A binder for this ArsR/SmtB family transcription factor from Slackia has to cover a largely helical surface of mixed chemistry. Alanines, leucines and phenylalanines offer a nonpolar patch to bury, but they lie among acidic, basic and hydroxyl-bearing side chains, which give up their water at a cost unless they find new partners.

The target sequence is: MGCVHEEREQIAEYVHEESQDGFAHDLEAHAEEVAAIFKALSSHKRLLIVCSLLDGPRSVAHIAEYVPGISLPAVSQHLSALKAADVLSCEKRGQHVLYSLADVRVKRLIEQVRRDFCGEGER

The starting design, a 94-residue minibinder, is: SLSKEQMRELIIKSAQRIIEKIDNMPDDDPTMSPEQQERARELLRFIIRRAREGVNPNVERLFLALLAFIIFLLNLKPELSPEDQRLFAEFLRS

This is the structural model for those sequences.
Amino acid sequence: MGCVHEEREQIAEYVHEESQDGFAHDLEAHAEEVAAIFKALSSHKRLLIVCSLLDGPRSVAHIAEYVPGISLPAVSQHLSALKAADVLSCEKRGQHVLYSLADVRVKRLIEQVRRDFCGEGER
Amino acid sequence: SLSKEQMRELIIKSAQRIIEKIDNMPDDDPTMSPEQQERARELLRFIIRRAREGVNPNVERLFLALLAFIIFLLNLKPELSPEDQRLFAEFLRS
């Protein structure tokens, strides 16, 4: 299963402001899409996956190392859910698929979460 | 499944609970700076006001999703009533 969601990446960038102070204007127009993003991020496993991608793209196997006790099929399921919510994108690099954050605004939000709960160089 | 009244009540009650948590944070709390605390209060007050006025179902679901995420970030789930925990879990699964 290769990365065929380039159109979704463009749509994710278009729906870029829903978590900010200015989102009141866009609230009703984009509510369902933004809700899906927040619901997708409200899981320990999915949040750990997203945090693992703050430092750059990673393969499924590398991502699985960040989520203790999870199987590779389960990681793939979470990655699919995050892609469907436009949180992640993927790119084929050689024999591997690399995942990365699709939306710079989600990246900024998760960076703040990482600073507050995970801490760079902390647990 | 949650009725309209239950969703509105959950939104308002949860937002008020988060405000209470923020109000009990010291100014030097490593989780949120004073500026972040005030910005969060403004957002939560906005959510409460709009929920009381009535909003369409998609906006209600957005409010619940946002509140669930804030509760998750602040590690407030154990402080919710068992019923509210169940309602959020059900919502997040849907």
């Amino acid at each position: 299963m290769g990365c065929v969601h380039e159109e979704r990446e463009q749509i994710a960038e278009y729906v870029h402001e829903e978590s900010q102070d200015g989102f009141a204007h866009d609230l009703e127009a984009h509510a369902e899409e933004v809700a899906a993003i927040f619901k997708a991020l409200s899981s320990h496993k999915r949040l750990l996956i997203v945090c693992s991608l703050l430092d750059g793209p990673r393969s499924v196997a590398h991502i699985a190392e960040y989520v203790p006790g999870i199987s590779l099929p389960a990681v793939s399921q979470h990655l699919s859910a995050l892609k469907a919510a436009d949180v992640l994108s993927c790119e084929k690099r050689g024999q591997h698929v690399l995942y990365s954050l699709a939306d710079v605004r989600v990246k900024r939000l998760i960076e703040q979460v990482r600073r507050d709960f995970c801490g760079e160089g902390e647990r | 499944s949650l009725s309209k009244e239950q969703m509105r009540e959950l939104i308002i009650k949860s937002a008020q609970r988060i405000i209470e948590k923020i109000d009990n944070m010291p100014d030097d709390d490593p989780t949120m700076s004073p500026e972040q605390q005030e910005r969060a209060r403004e957002l939560l007050r906005f959510i409460i006001r709009r929920a009381r006025e009535g909003v369409n179902p998609n906006v209600e679901r957005l409010f619940l999703a946002l509140l669930a995420f804030i509760i998750f970030l602040l590690n407030l789930k154990p402080e919710l009533s068992p019923e509210d925990q169940r309602l959020f879990a059900e919502f997040l699964r849907s």

Every structure and every change in binding described here comes from computation, and none from measurement. Each mutant is built on the best design up to that point, called the working design, and is compared with it. Replacements always refer to the binder.

## A65I

Ala65, in the binder's third helix, rests against target Ala35, and A65I exchanges its methyl group for a branched side chain. Against the target, this mutant is predicted to perform far worse than the working design. No reliable pose emerges. Two facing alanines suggest a close approach of the helices, with little room for isoleucine.

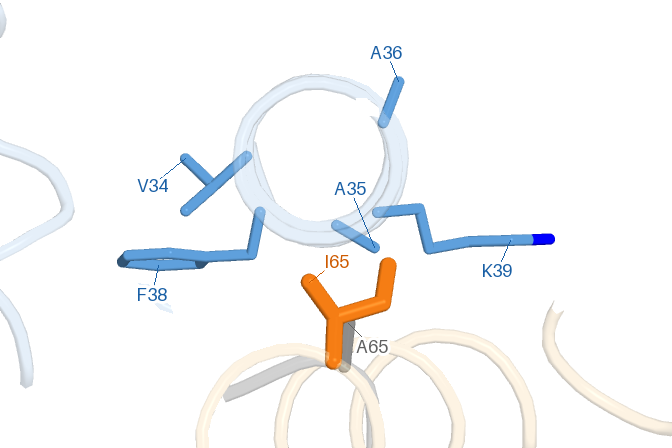
A65I is overlaid on the earlier pose near target Ala35, Phe38 and Lys39, with the old side chain gray, the new one orange and target residues blue. Dashes in these pictures mark polar contacts in a single prediction; the text goes by what most predictions agree on, which may be fewer bonds.

## L62W

One turn away, binder Leu62 contacts target Leu27, Ala31, Val34, Ala35 and Phe38. The computed effect of L62W is to lower affinity sharply. The mutant cannot be placed with confidence, perhaps because a rigid indole, although hydrophobic, is too large for the surface that leucine fits.

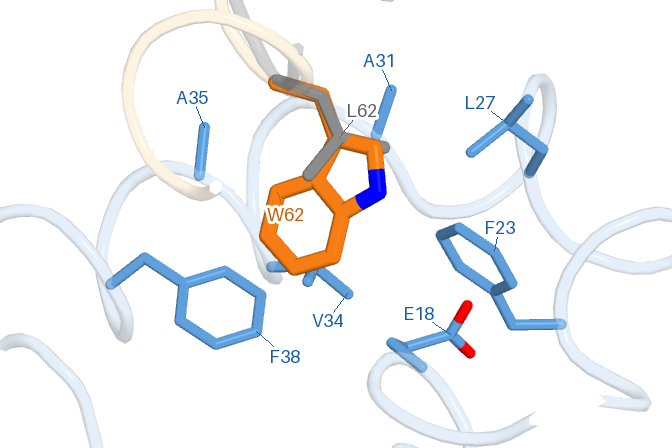
L62W is superimposed on the earlier pose among target Leu27, Ala31, Val34 and Phe38.

## F63L+A65K

Binder Phe63 has no consistent contact with the target, whereas Ala65 faces target Ala35. Given F63L+A65K, the binder is expected to bind much more weakly, and its pose is uncertain. A long, charged lysine at the close approach could account for this, though the loss of the aromatic ring may also contribute.

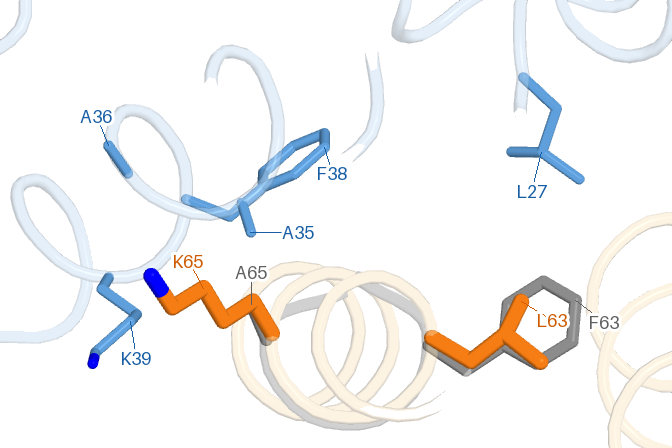
F63L+A65K is laid onto the earlier pose beside target Leu27, Ala35 and Lys39.

## L62I+A65Y

This mutant alters both binder residues that meet target Ala35, moving the branch point of Leu62 toward the backbone and giving Ala65 a phenol ring. The predicted effect is that binding gets far weaker. No dependable complex is obtained. Crowding by tyrosine would agree with A65I, so the result says little about isoleucine at position 62.

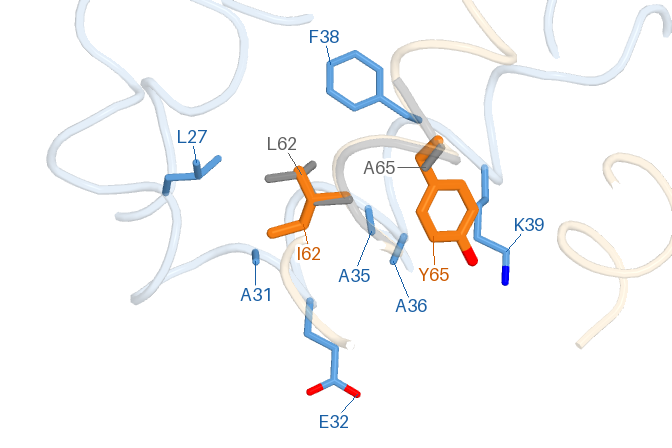
L62I+A65Y appears on the earlier pose with target Leu27, Ala31, Ala35 and Phe38.

## F69W+L73M

Farther along the third helix, binder Phe69 lies against target Phe38 and Leu41, and binder Leu73 against target Phe117. With F69W+L73M in place, the binder is modelled as falling far short of the working design, and its placement is unresolved. Both replacements remain hydrophobic, which points to a problem of shape without showing which is responsible.

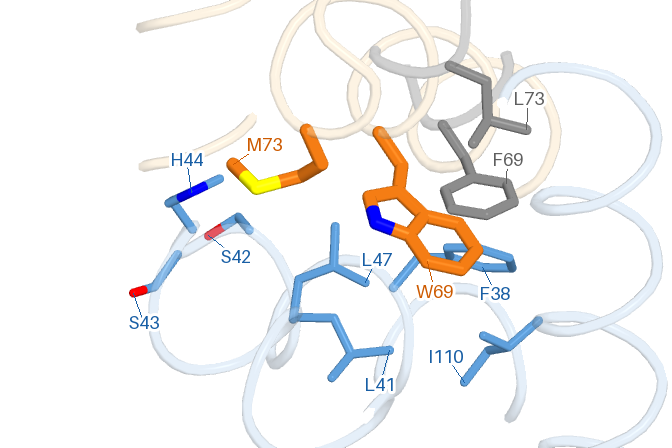
F69W+L73M is shown with target Phe38, Leu41, Leu47 and Ile110.

## R61E+A68L

Arg61 and Ala68, also in the binder's third helix, only graze target Ala35 and Ser42, respectively. R61E+A68L reverses one charge and enlarges one small residue. In brief, predicted binding is far worse, with no trustworthy pose. Glutamate might be repelled by target Glu28 and Glu32, or leucine might crowd the target loop, but such light original contacts do not explain the loss.

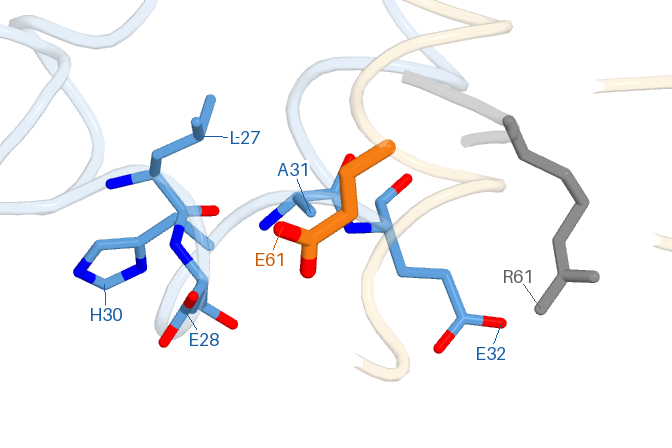
R61E is overlaid on the earlier pose near target Glu28, Ala31 and Glu32.

## F69W+F72Y

Tryptophan again replaces binder Phe69 beside target Phe38 and Leu41, now with a hydroxyl added to binder Phe72, which contacts target Ser43, His44 and Leu47. This form is predicted to perform worse than the working design, and its contacts cannot be assigned. Both mutants containing Trp69 lose ground, so the larger ring is suspect, although it is not examined alone.

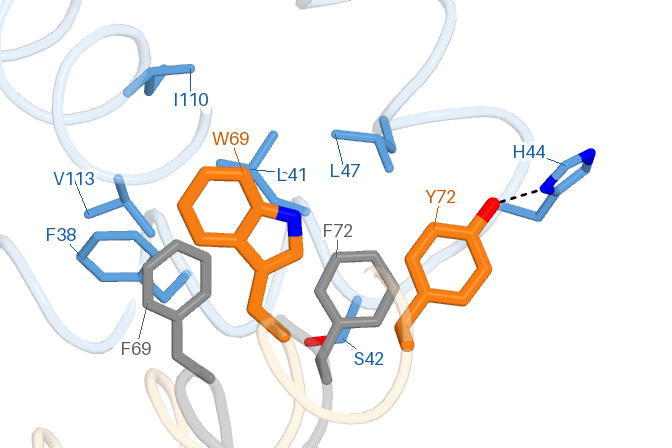
F69W+F72Y is drawn beside target Phe38, Leu41, His44 and Leu47.

## E53S+F72D

Glu53, in the binder's second helix, has no regular target partner, while Phe72 covers target Ser43, His44 and Leu47. In the calculation, E53S+F72D lowers affinity. Ser53 likewise has no steady partner, and Asp72 merely brushes target Leu41 and the former neighbours of the ring.

The binder also shifts: its Leu62 leaves target Phe38, Leu73 trades target Phe117 for Arg114, Leu66 reaches target Val113, and Thr31 forms a backbone hydrogen bond with target Gly119. A short carboxylate is plausibly a poor substitute for nonpolar surface, and the new contacts apparently do not compensate.

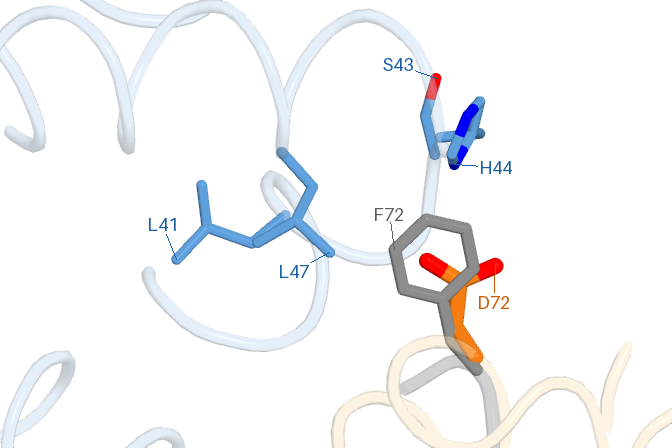
F72D is shown near target Leu41, Ser43, His44 and Leu47, with the old binder laid onto the new pose.

## Q36T+N58A

Gln36, in the binder's second helix, makes no persistent target contact, and Asn58, in its third, lightly touches target Ala31 and Glu32. Given Q36T+N58A, the binder is expected to bind better, and this mutant becomes the working design. In the adjusted pose, Ala58 sits against target Glu32 and Thr36 just reaches target Asp116. Alanine may allow a closer approach while favoring the helix, but the two contributions cannot be separated.

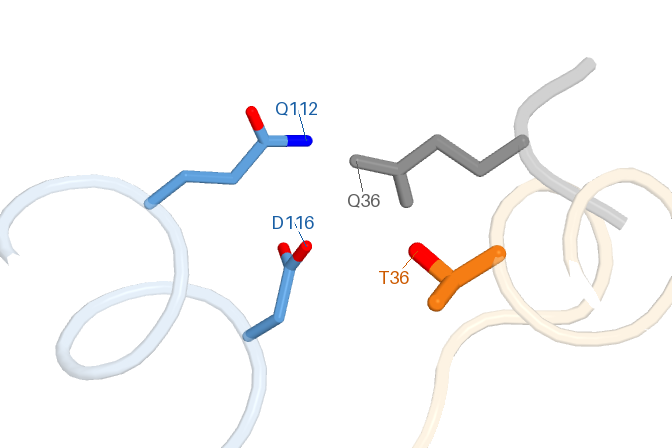
Q36T is shown with target Gln112 and Asp116.

## L62I+A65V

Binder Leu62 retains its nonpolar contacts from target Leu27 to Phe38, and binder Ala65 now meets target Lys39 as well as Ala35. The expected effect of L62I+A65V is much weaker binding. No convincing pose is found. Both new residues branch at the beta carbon, which adds bulk near the backbone and suits a helix less well, so even valine may be too much at position 65.

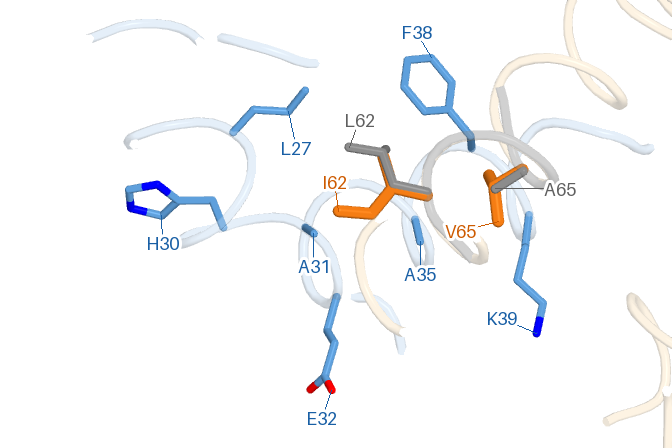
L62I+A65V is superimposed on the earlier pose near target Leu27, Ala31, Ala35 and Lys39.

## F72M

Binder Phe72 now lies across target Ser42, Ser43, His44 and Leu47, where a loop enters a helix. With F72M in place, the binder is predicted to outbind the working design, and the replacement is carried forward.

Met72 keeps the same partners. Elsewhere, binder Phe46, Ala65 and Leu92 gain contacts with target Phe23, Phe38 and Ser42, respectively, while binder Leu62 loses target Phe38. Methionine is nonpolar, unlike aspartate, and more flexible than either aromatic residue, so it may follow this uneven surface and let the rest of the interface settle.

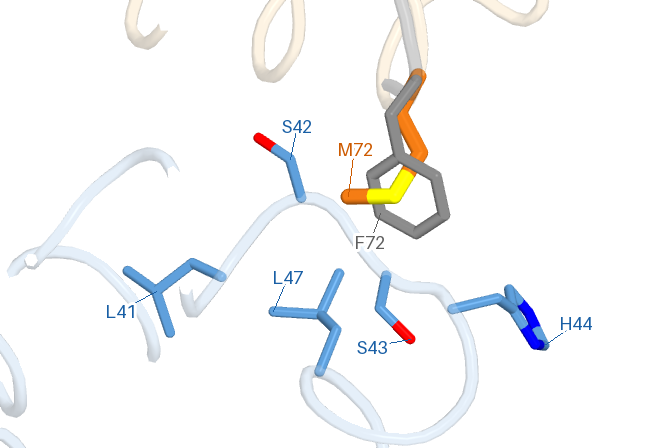
F72M is drawn against target Ser42, Ser43, His44 and Leu47.

## V59Y+F91E

Binder Val59 contacts target Leu27 and Glu28. Phe91, in the binder's fourth helix, lies against target Lys39 and hydrogen-bonds to it through the backbone. Put briefly, the prediction for V59Y+F91E is far worse binding, without a well-defined complex. Tyrosine may be too bulky, or glutamate may sacrifice useful aromatic packing; offering the lysine an opposite charge is not enough in this pairing.

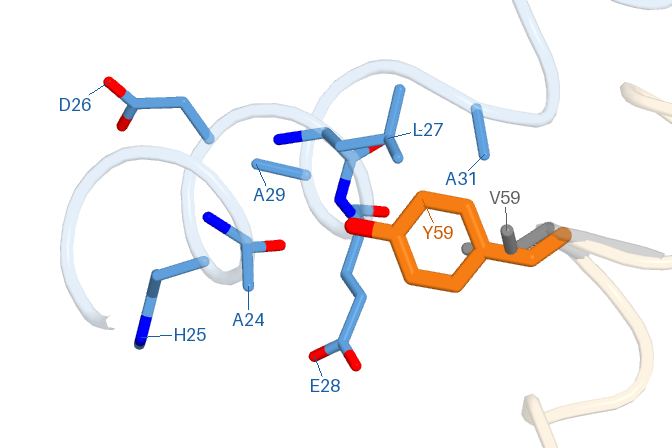
V59Y is laid onto the earlier pose beside target Ala24, Leu27 and Glu28.

## R50F+S94V

Arg50, in the binder's second helix, pairs with target Glu28 in the starting design but now only skims target Ala24. The binder's terminal Ser94 hydrogen-bonds to target Lys39 through both backbone and side chain. The R50F+S94V form is computed to perform worse than the working design. Phe50 finds no lasting partner, and Val94 leaves the lysine for glancing contacts with target Arg46 and Ala81. The lost hydrogen bonds are a plausible cause, as is the removal of positive charge near an acidic surface.

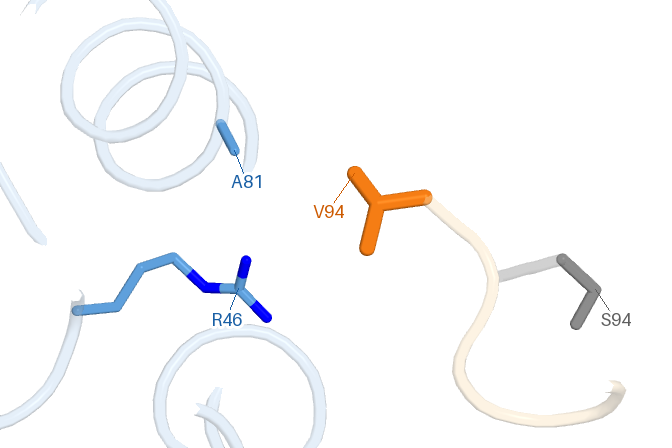
S94V appears near target Arg46 and Ala81, with the old binder laid onto the new pose.

## L62P

Binder Leu62 at this stage contacts target Leu27, Ala31, Val34 and Ala35. L62P greatly lowers the predicted affinity and leaves the pose undetermined. Proline removes much of the packing surface and lacks the amide hydrogen needed within a helix, so it probably disturbs both the contact and the backbone beneath it.

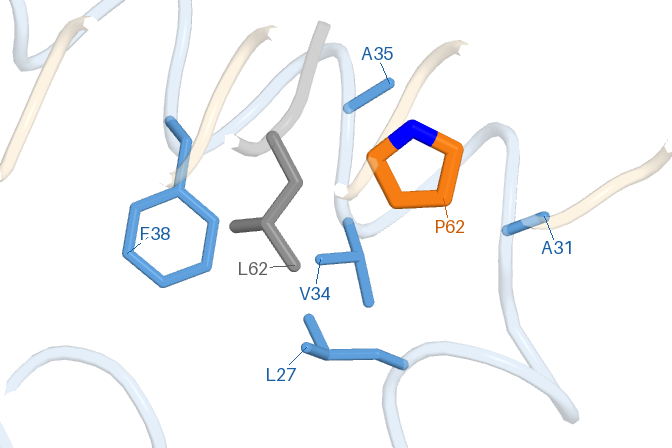
L62P is shown among target Leu27, Ala31, Val34, Ala35 and Phe38.

## F63Y+L74I

In the binder's third helix, Phe63 now rests on target Leu27, while Leu74 has no stable target contact. Given F63Y+L74I, the binder is expected to bind better, and both replacements join the working design.

Tyr63 lies against target Glu28 and hydrogen-bonds to it, and Ile74 grazes target Phe117. As the pose moves, binder Arg50 regains its salt bridge to target Glu28, binder Thr31 meets target Phe117, and binder Phe46 passes from target Phe23 to Ala24. A hydroxyl that serves the carboxylate while preserving the ring is an attractive explanation, though L74I may share the credit.

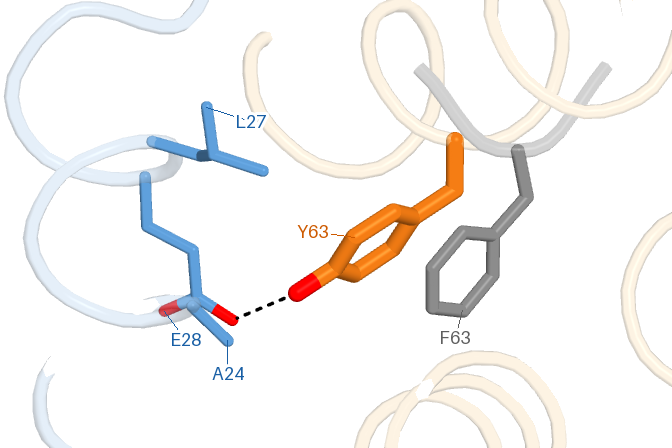
F63Y is drawn with target Ala24, Leu27 and Glu28.

## R50K+Y63K

Binder Arg50 and Tyr63 both engage target Glu28, and R50K+Y63K turns each into lysine. The modelled effect is that binding gets far weaker, with no reliable placement. Positive charge alone thus seems insufficient: the reach and hydrogen-bonding geometry of arginine, the ring of tyrosine, or both may matter.

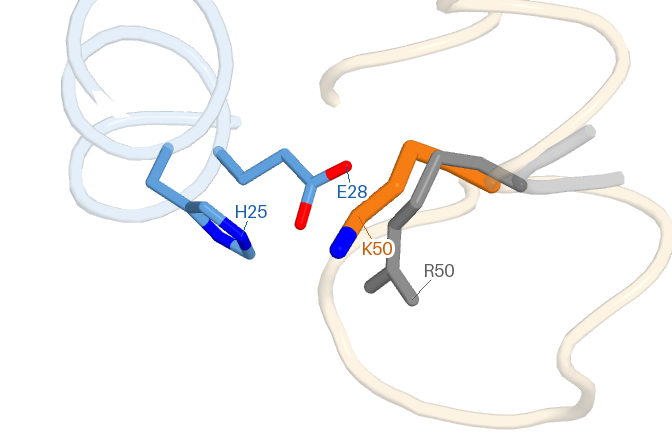
R50K is overlaid on the earlier pose near target His25 and Glu28.

## F46R+A65F

Phe46, in the binder's second helix, covers target Ala24, and binder Ala65 fits against target Ala35 and Phe38. With F46R+A65F in place, the binder is predicted to underperform the working design by a wide margin. Its pose is uncertain. Crowding at position 65 would fit every other enlargement there, although exchanging a nonpolar contact for arginine may add to the loss.

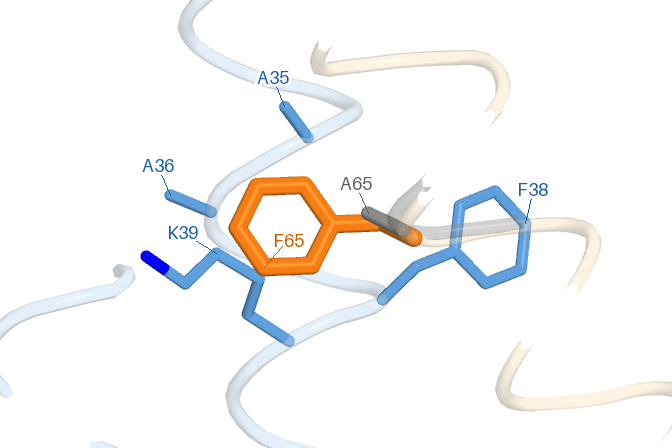
A65F is superimposed on the earlier pose beside target Ala35, Phe38 and Lys39.

## What the predictions favor

The best design carries Q36T+N58A+F63Y+F72M+L74I. Its predicted binding is far better than that of the starting design, and its interface is modelled with confidence.

Its sequence is: SLSKEQMRELIIKSAQRIIEKIDNMPDDDPTMSPETQERARELLRFIIRRAREGVNPAVERLYLALLAFIIMLINLKPELSPEDQRLFAEFLRS

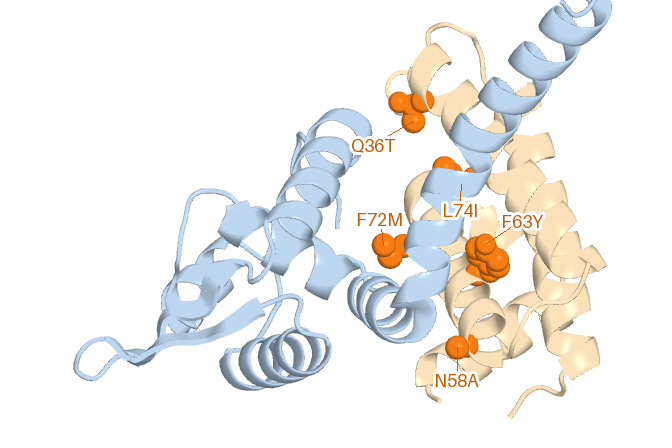
The whole final complex is shown with the target pale blue, the binder pale orange and the side chains that differ from the start as orange spheres.

The predictions favor a closely fitted nonpolar face on the binder's third helix. Leu62 covers target Leu27, Ala31 and Val34, and Ala65 allows a close approach to target Ala35. Binder Leu66 and Phe69 meet target Phe38, and binder Leu73 meets target Val113 and Phe117. Single replacements give the clearest guidance: leucine over tryptophan or proline at position 62, alanine over isoleucine at 65, and flexible methionine over phenylalanine at 72. Paired replacements more tentatively support alanine at 58, valine at 59 and phenylalanine at 69.

Around this core, the favored design gives the target's charges specific partners. Binder Arg50 and Tyr63 engage target Glu28, binder Arg49 pairs with target Asp21, and the backbone of binder Phe91 and Ser94 hydrogen-bonds to target Lys39. The predictions argue against added bulk at positions 62 and 65 and against proline in the contact helix. With less certainty, they also disfavor tryptophan at 69, a carboxylate at 72, and lysines in place of the arginine and tyrosine that hold target Glu28.